Scientist: Which surface of the target, a secreted protein from Nocardia, does this minibinder cover?

Colleague: A patch made mostly of beta strands, where the binder lays its own strands alongside the target's. All structures and binding effects here come from prediction rather than measurement.

Scientist: The target sequence is: MASLRRATIGAAAAAFLATGIMTAGAGSARAAEKSCGFEFTWTRPTVLPPQVLARGVAQCTVPPEEHIAVLKLEFRPAGGARWEVAAATPPNHTIPAREARYEVSGPCYAGSWRAVVEIWGSMQGHPFTFSDRSRSVDIPPSKCASRG

The starting binder, our first reference, is: EVVRRYRIRLSDDVVVRIVRRRSGSFFQSFEVKDKKDRVRIEYDGGDGDDRFVLRVFLNGRQRVKLFLR

Here is the predicted structure of the unmutated complex.
Amino acid sequence: MASLRRATIGAAAAAFLATGIMTAGAGSARAAEKSCGFEFTWTRPTVLPPQVLARGVAQCTVPPEEHIAVLKLEFRPAGGARWEVAAATPPNHTIPAREARYEVSGPCYAGSWRAVVEIWGSMQGHPFTFSDRSRSVDIPPSKCASRG
Amino acid sequence: EVVRRYRIRLSDDVVVRIVRRRSGSFFQSFEVKDKKDRVRIEYDGGDGDDRFVLRVFLNGRQRVKLFLR
């Protein structure tokens, strides 16, 4: 409130009200932006019989204090209603100094497949979590056997 | 490829910036005035949908939940 007094702002109608000039120096700088992101390498899991594969890349503008990722392949059999974890990496503690890459593979079965990433960590002393899912791919029985 | 950018001011203390790409990535940044405050941000990008969920917790309590497009 008190700091919101418009005391100096008006100097200058003309004098550059915009004398943003005057505001230019003081305290206008904010803390540097820090961010992380994740992208799946492929929008859907890649089918390379006898395997299904997913890959992803995490990128950060500066290294976070903590960054732990699990990349999974999830599978839903034909006629099934539920996704189940078919393969997962162990928790990967590699800090993206700029970049960290992940890969997971599993045995190919006919049905629906998607990739799931889960990431948690800390940036600027503050914890975060992140999860995302790729689009799915349907694998026909002509490409890979059904799982009983 | 960047599909959309969001800048979300939740309060004077917390601004979150999100970048969506076709493959579902995001950037997260924030500023916290009182360094003793503990902020946690949860992002769930959903199932390739352009809707997603953002939650912000301040000192262990959920203060904000937003559905974004």

What does Glu31Asn do to the binder's affinity?

Colleague: It lowers predicted affinity. Glu31 hydrogen-bonds to the backbone of target Ala31, and the shorter, neutral asparagine may not replace that bond. The mutant has no reliable pose to check.

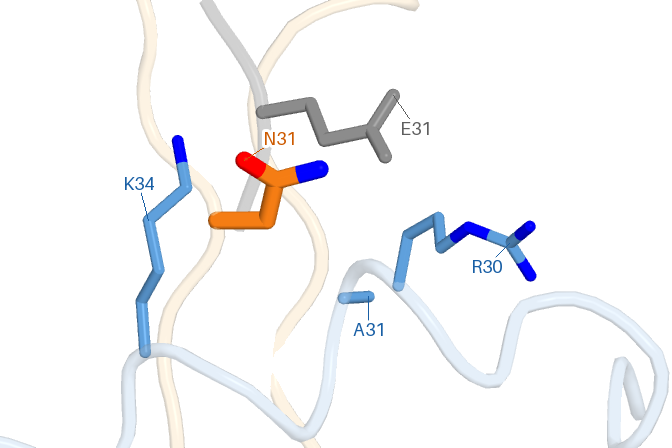
Glu31Asn near target Arg30, Ala31 and Lys34, with the old side chain gray, the new one orange and target residues blue. In every panel, a dashed line is a polar contact in that particular model; the text follows the consensus of the predictions, so the two can differ.

Scientist: Could Gln28Phe give a tighter hold?

Colleague: Yes, a tighter predicted hold, and this becomes the reference. Gln28, on the binder's third strand, only grazes the target. Phe28 packs against target Cys36 and Phe128 and pairs backbones with Cys36. The binder shifts, bringing its Phe30 onto target Met123. The ring probably suits this nonpolar patch better than a polar amide.

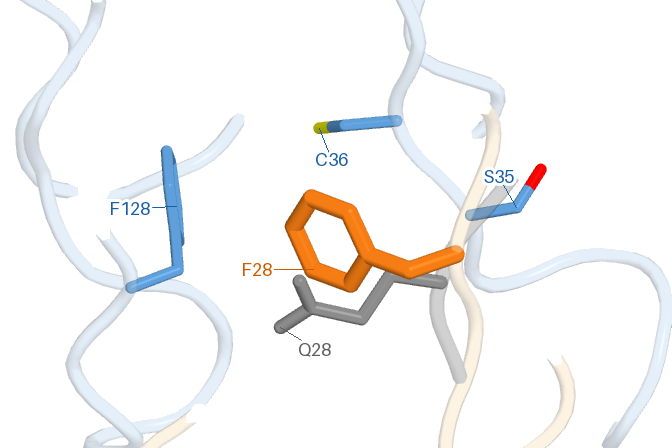
Gln28Phe beside target Ser35, Cys36 and Phe128.

Scientist: Assume Phe28Val is introduced. Is binding predicted to drop?

Colleague: Yes, sharply. Valine touches target Phe130 but gives up the Phe128 packing and both the packing and backbone bond with Cys36. It seems too small to span the patch, so Phe28 stays.

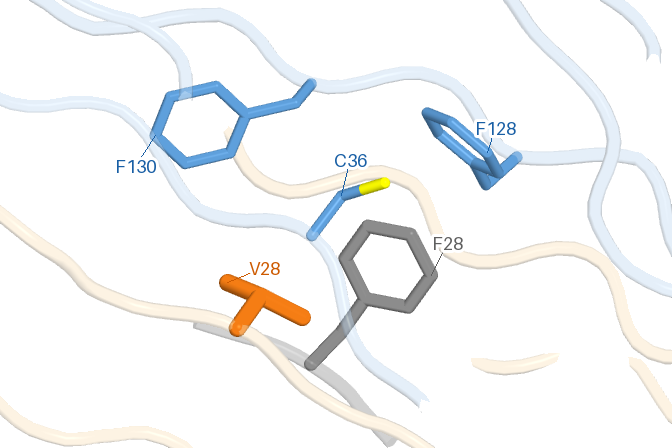
Phe28Val with target Cys36, Phe128 and Phe130.

Scientist: What does Ser29Glu do to affinity?

Colleague: It greatly lowers it in the prediction. Ser29 sits against target Ser35, where a longer, charged side chain may not fit. With no dependable pose for the mutant, that remains a guess.

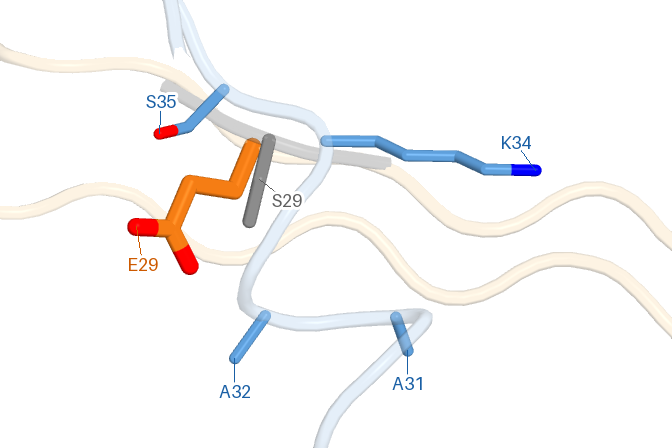
Ser29Glu overlaid on the reference pose, near target Ala31, Ala32, Lys34 and Ser35.

Scientist: Could Val32Leu + Gly46Asp strengthen the hold?

Colleague: No, the modelled hold is much looser. Both are loop residues: Val32 rests on target His126, and Gly46 hydrogen-bonds to target Arg133 through the backbone. Extra bulk could disturb either, but the pose becomes uncertain and neither mutation can be singled out.

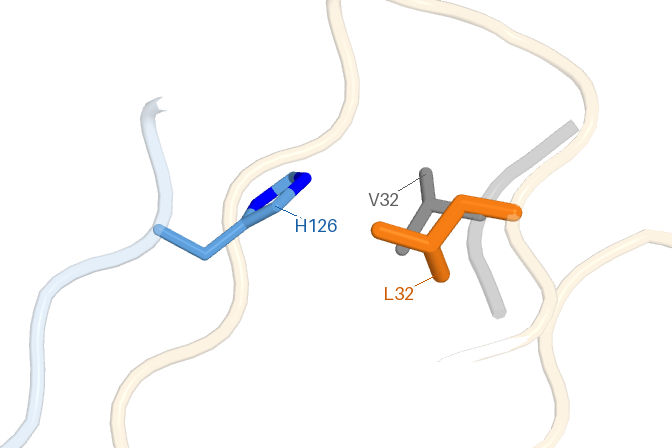
Val32Leu overlaid on the reference pose, beside target His126.

Scientist: Suppose we introduce Phe28His + Arg38Tyr. Is binding predicted to drop?

Colleague: Yes, it is. His28 keeps the backbone pairing with target Cys36 and adds a hydrogen bond there, but loses the packing on Cys36 and Phe128. Tyr38 leans on target Pro127 as arginine does. Binder Asp44 and Gly45 also lose hydrogen bonds. The lost nonpolar packing is a plausible cause, though the mutations come together.

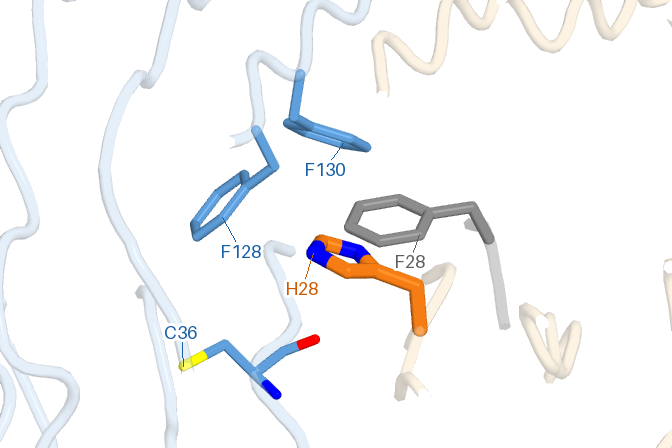
Phe28His with target Cys36, Phe128 and Phe130.

Scientist: How does Gly24Ala + Ser25Lys affect affinity?

Colleague: Computed affinity falls. Position 24 only brushes target Asp132 either way. Ser25 packs on target Glu39, and lysine adds a salt bridge there and a hydrogen bond to target Gln59. However, the binder shifts and its Phe26 loses backbone pairing with target Phe38, which may outweigh those gains.

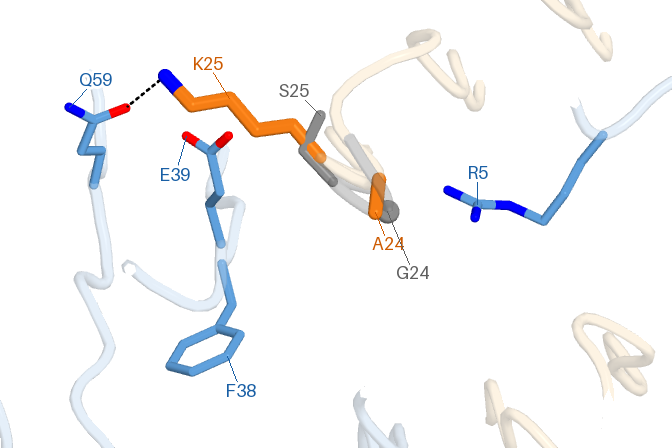
Gly24Ala + Ser25Lys, with the old binder overlaid on the new pose, near target Arg5, Phe38, Glu39 and Gln59.

Scientist: Could Glu31Met + Val39Ser tighten the grip?

Colleague: No, the predicted grip is far looser, with no trustworthy pose. In the reference, Glu31 hardly meets target Ala31, while Val39, on the fourth strand, makes a backbone hydrogen bond to target His126. Serine favors strands less than valine does, which might matter, but Met31 could contribute too.

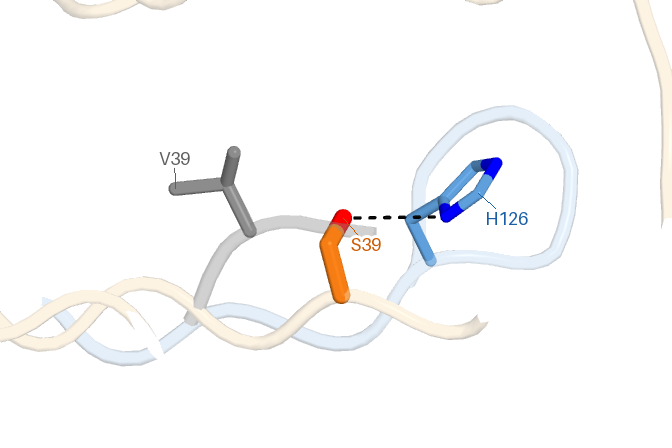
Val39Ser beside target His126.

Scientist: Assume Lys36Arg + Ile41Leu. Is binding predicted to drop?

Colleague: No, it's predicted to rise, and both mutations enter the reference. Binder position 36, in a loop, has no lasting target contact either way. Leu41 keeps isoleucine's backbone pairing with target Pro127 and Thr129. The pose shifts and Phe28 gains target Met123, which may explain the improvement, though neither mutation can claim it alone.

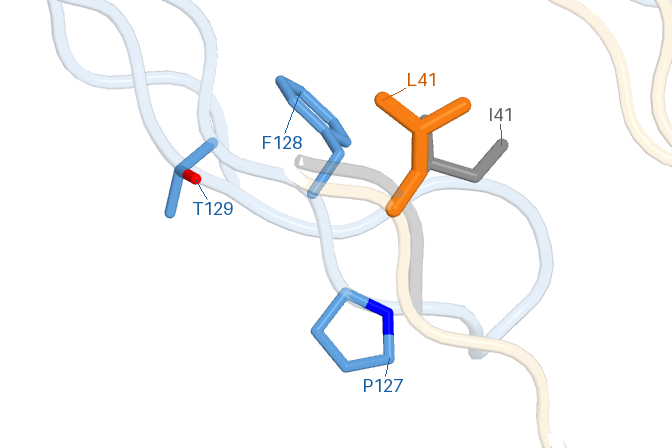
Ile41Leu, with the old binder overlaid on the new pose, along target Pro127, Phe128 and Thr129.

Scientist: What does Leu41Trp do to affinity?

Colleague: It cuts predicted affinity steeply and leaves no convincing pose. Leu41 lies in the strand paired with target Pro127 and Thr129. Isoleucine and leucine both fit, so tryptophan is probably too bulky.

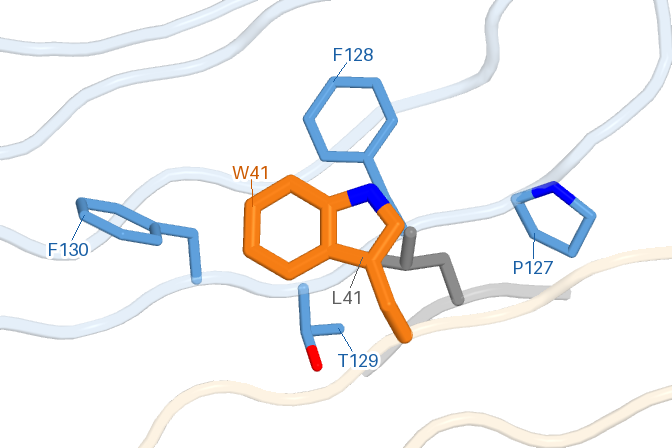
Leu41Trp along target Pro127, Phe128, Thr129 and Phe130.

Scientist: Could Val39Tyr + Arg40Met give a firmer hold?

Colleague: No, the computed hold is looser. Tyr39 retains the backbone bond to target His126, and Met40 packs on target Pro127 as arginine does. The pose shifts, but these contacts don't explain the loss.

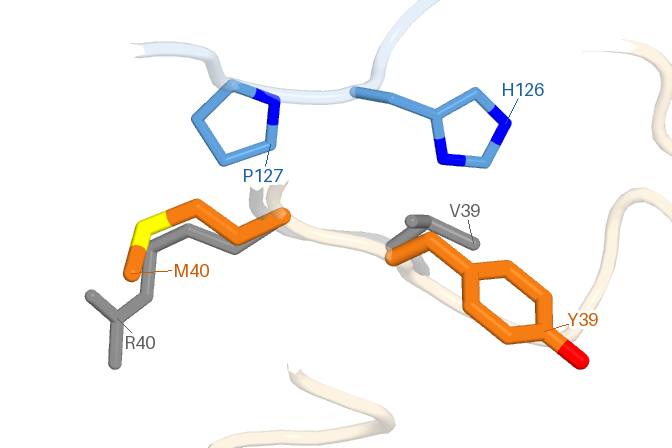
Val39Tyr + Arg40Met beside target His126 and Pro127.

Scientist: Say we introduce Phe28Tyr. Is binding predicted to drop?

Colleague: Yes, heavily, and the binder has no clear placement. Phe28 nestles among target Cys36, Met123 and Phe128. Tyrosine adds only a hydroxyl, so the likely trouble is crowding or burying a polar group without a partner.

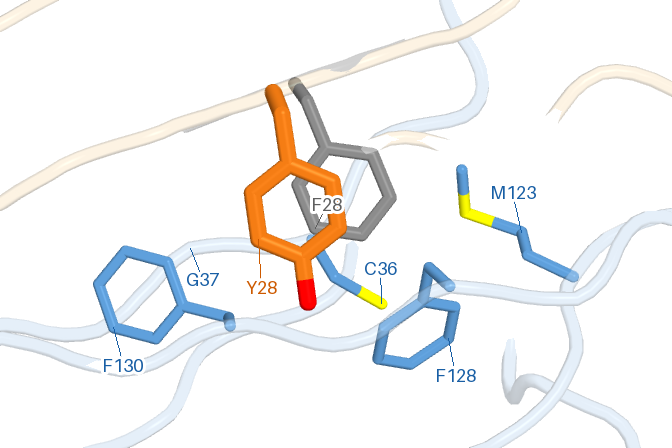
Phe28Tyr among target Cys36, Gly37, Met123, Phe128 and Phe130.

Scientist: What happens to affinity with Val39Ser + Phe67Leu?

Colleague: Predicted affinity falls a long way, again without a reliable pose. Val39 has its backbone bond to target His126, while Phe67, on the sixth strand, only skims target Ala12. Both designs containing Val39Ser fare badly, which casts suspicion on serine without isolating it.

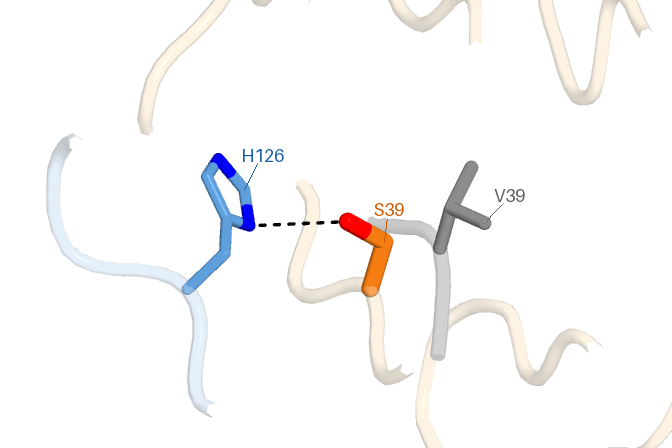
Val39Ser next to target His126.

Scientist: Could Arg9Gln + Val32Gly give a tighter hold?

Colleague: Yes, a much tighter predicted hold, making this the reference. Position 9, on the first strand, has no persistent target contact before or after. Val32 packs on target His126, whereas Gly32 hydrogen-bonds to it through the backbone, and the binder adopts a different pose. Glycine may let the loop settle closer, but Gln9 could share the credit.

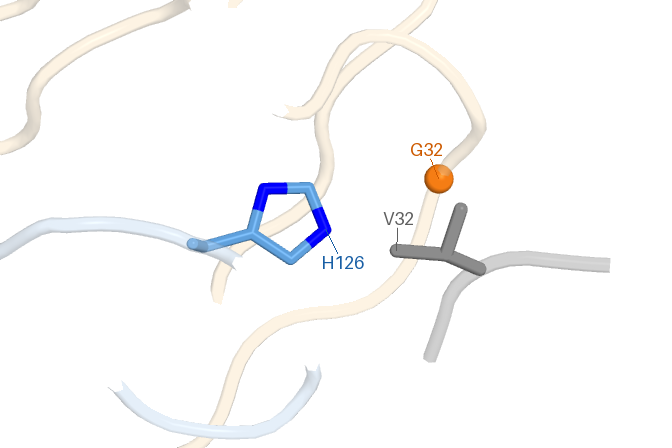
Val32Gly beside target His126.

Scientist: Assume Phe28Leu is introduced. Is binding predicted to drop?

Colleague: Yes, by a lot, and no credible pose emerges. Phe28 now touches target Cys36, Met123, Phe128 and Phe130. Leucine is nonpolar too, so the site appears to need the size and flat face of the ring.

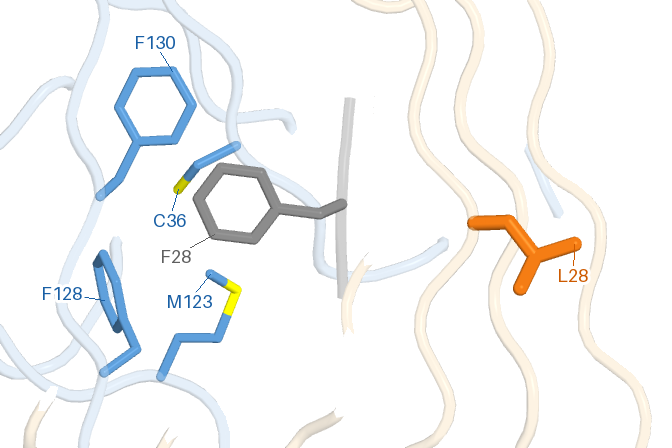
Phe28Leu overlaid on the reference pose, among target Cys36, Met123, Phe128 and Phe130.

Scientist: What does Gly45Gln + Arg51Met do to affinity?

Colleague: It lowers modelled affinity greatly. Like glycine, Gln45 bonds to target Asp132 and Arg133, and it adds packing on Arg133 and Ser134. Met51 removes a like-charge pairing with target Arg135, but also the packing there. The binder shifts, gaining hydrogen bonds through Ser23 and Tyr43, while Phe26 leaves target Phe130, Gly32 loses His126 and Gly46 loses Arg133. Those losses may dominate, whichever mutation causes them.

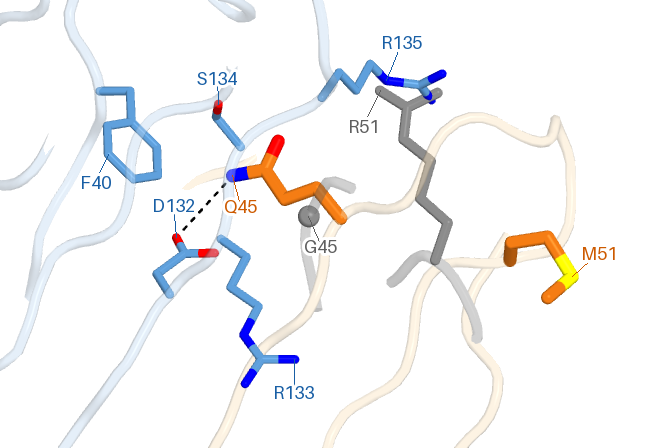
Gly45Gln + Arg51Met near target Phe40, Asp132, Arg133, Ser134 and Arg135.

Scientist: Which design comes out best overall?

Colleague: The one carrying Arg9Gln + Gln28Phe + Val32Gly + Lys36Arg + Ile41Leu. It is predicted to bind far better than the start, with a confidently modelled interface.

Its sequence is: EVVRRYRIQLSDDVVVRIVRRRSGSFFFSFEGKDKRDRVRLEYDGGDGDDRFVLRVFLNGRQRVKLFLR

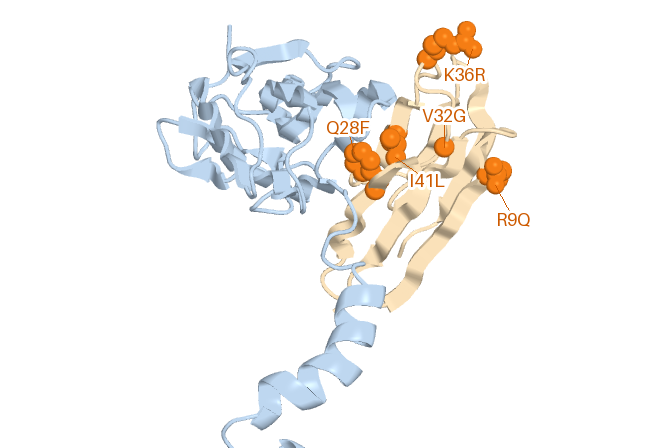
The whole final complex, with the target pale blue, the binder pale orange and side chains that differ from the start as orange spheres.

Scientist: So what does this target want from a binder?

Colleague: The predictions favor nonpolar rings set between paired strands. The clearest preference is phenylalanine at binder position 28, covering target Cys36, Met123, Phe128 and Phe130, with binder Phe26, Phe27 and Phe30 packing nearby. Valine, leucine and tyrosine there all do much worse.

Binder Val39, Leu41 and Tyr43 pair backbones along target Pro127, Thr129 and Ser131, with medium-sized nonpolar side chains favored at 39 and 41. Binder Gly45 and Gly46 continue the pairing to target Arg133, and Asp47 forms a salt bridge with target Arg135. The predictions also favor small serine at 29 and, less certainly because their mutations come in pairs, glycine at 32, 45 and 46. They argue against tryptophan at 41, glutamate at 29, and adding side-chain contacts at the expense of backbone pairing.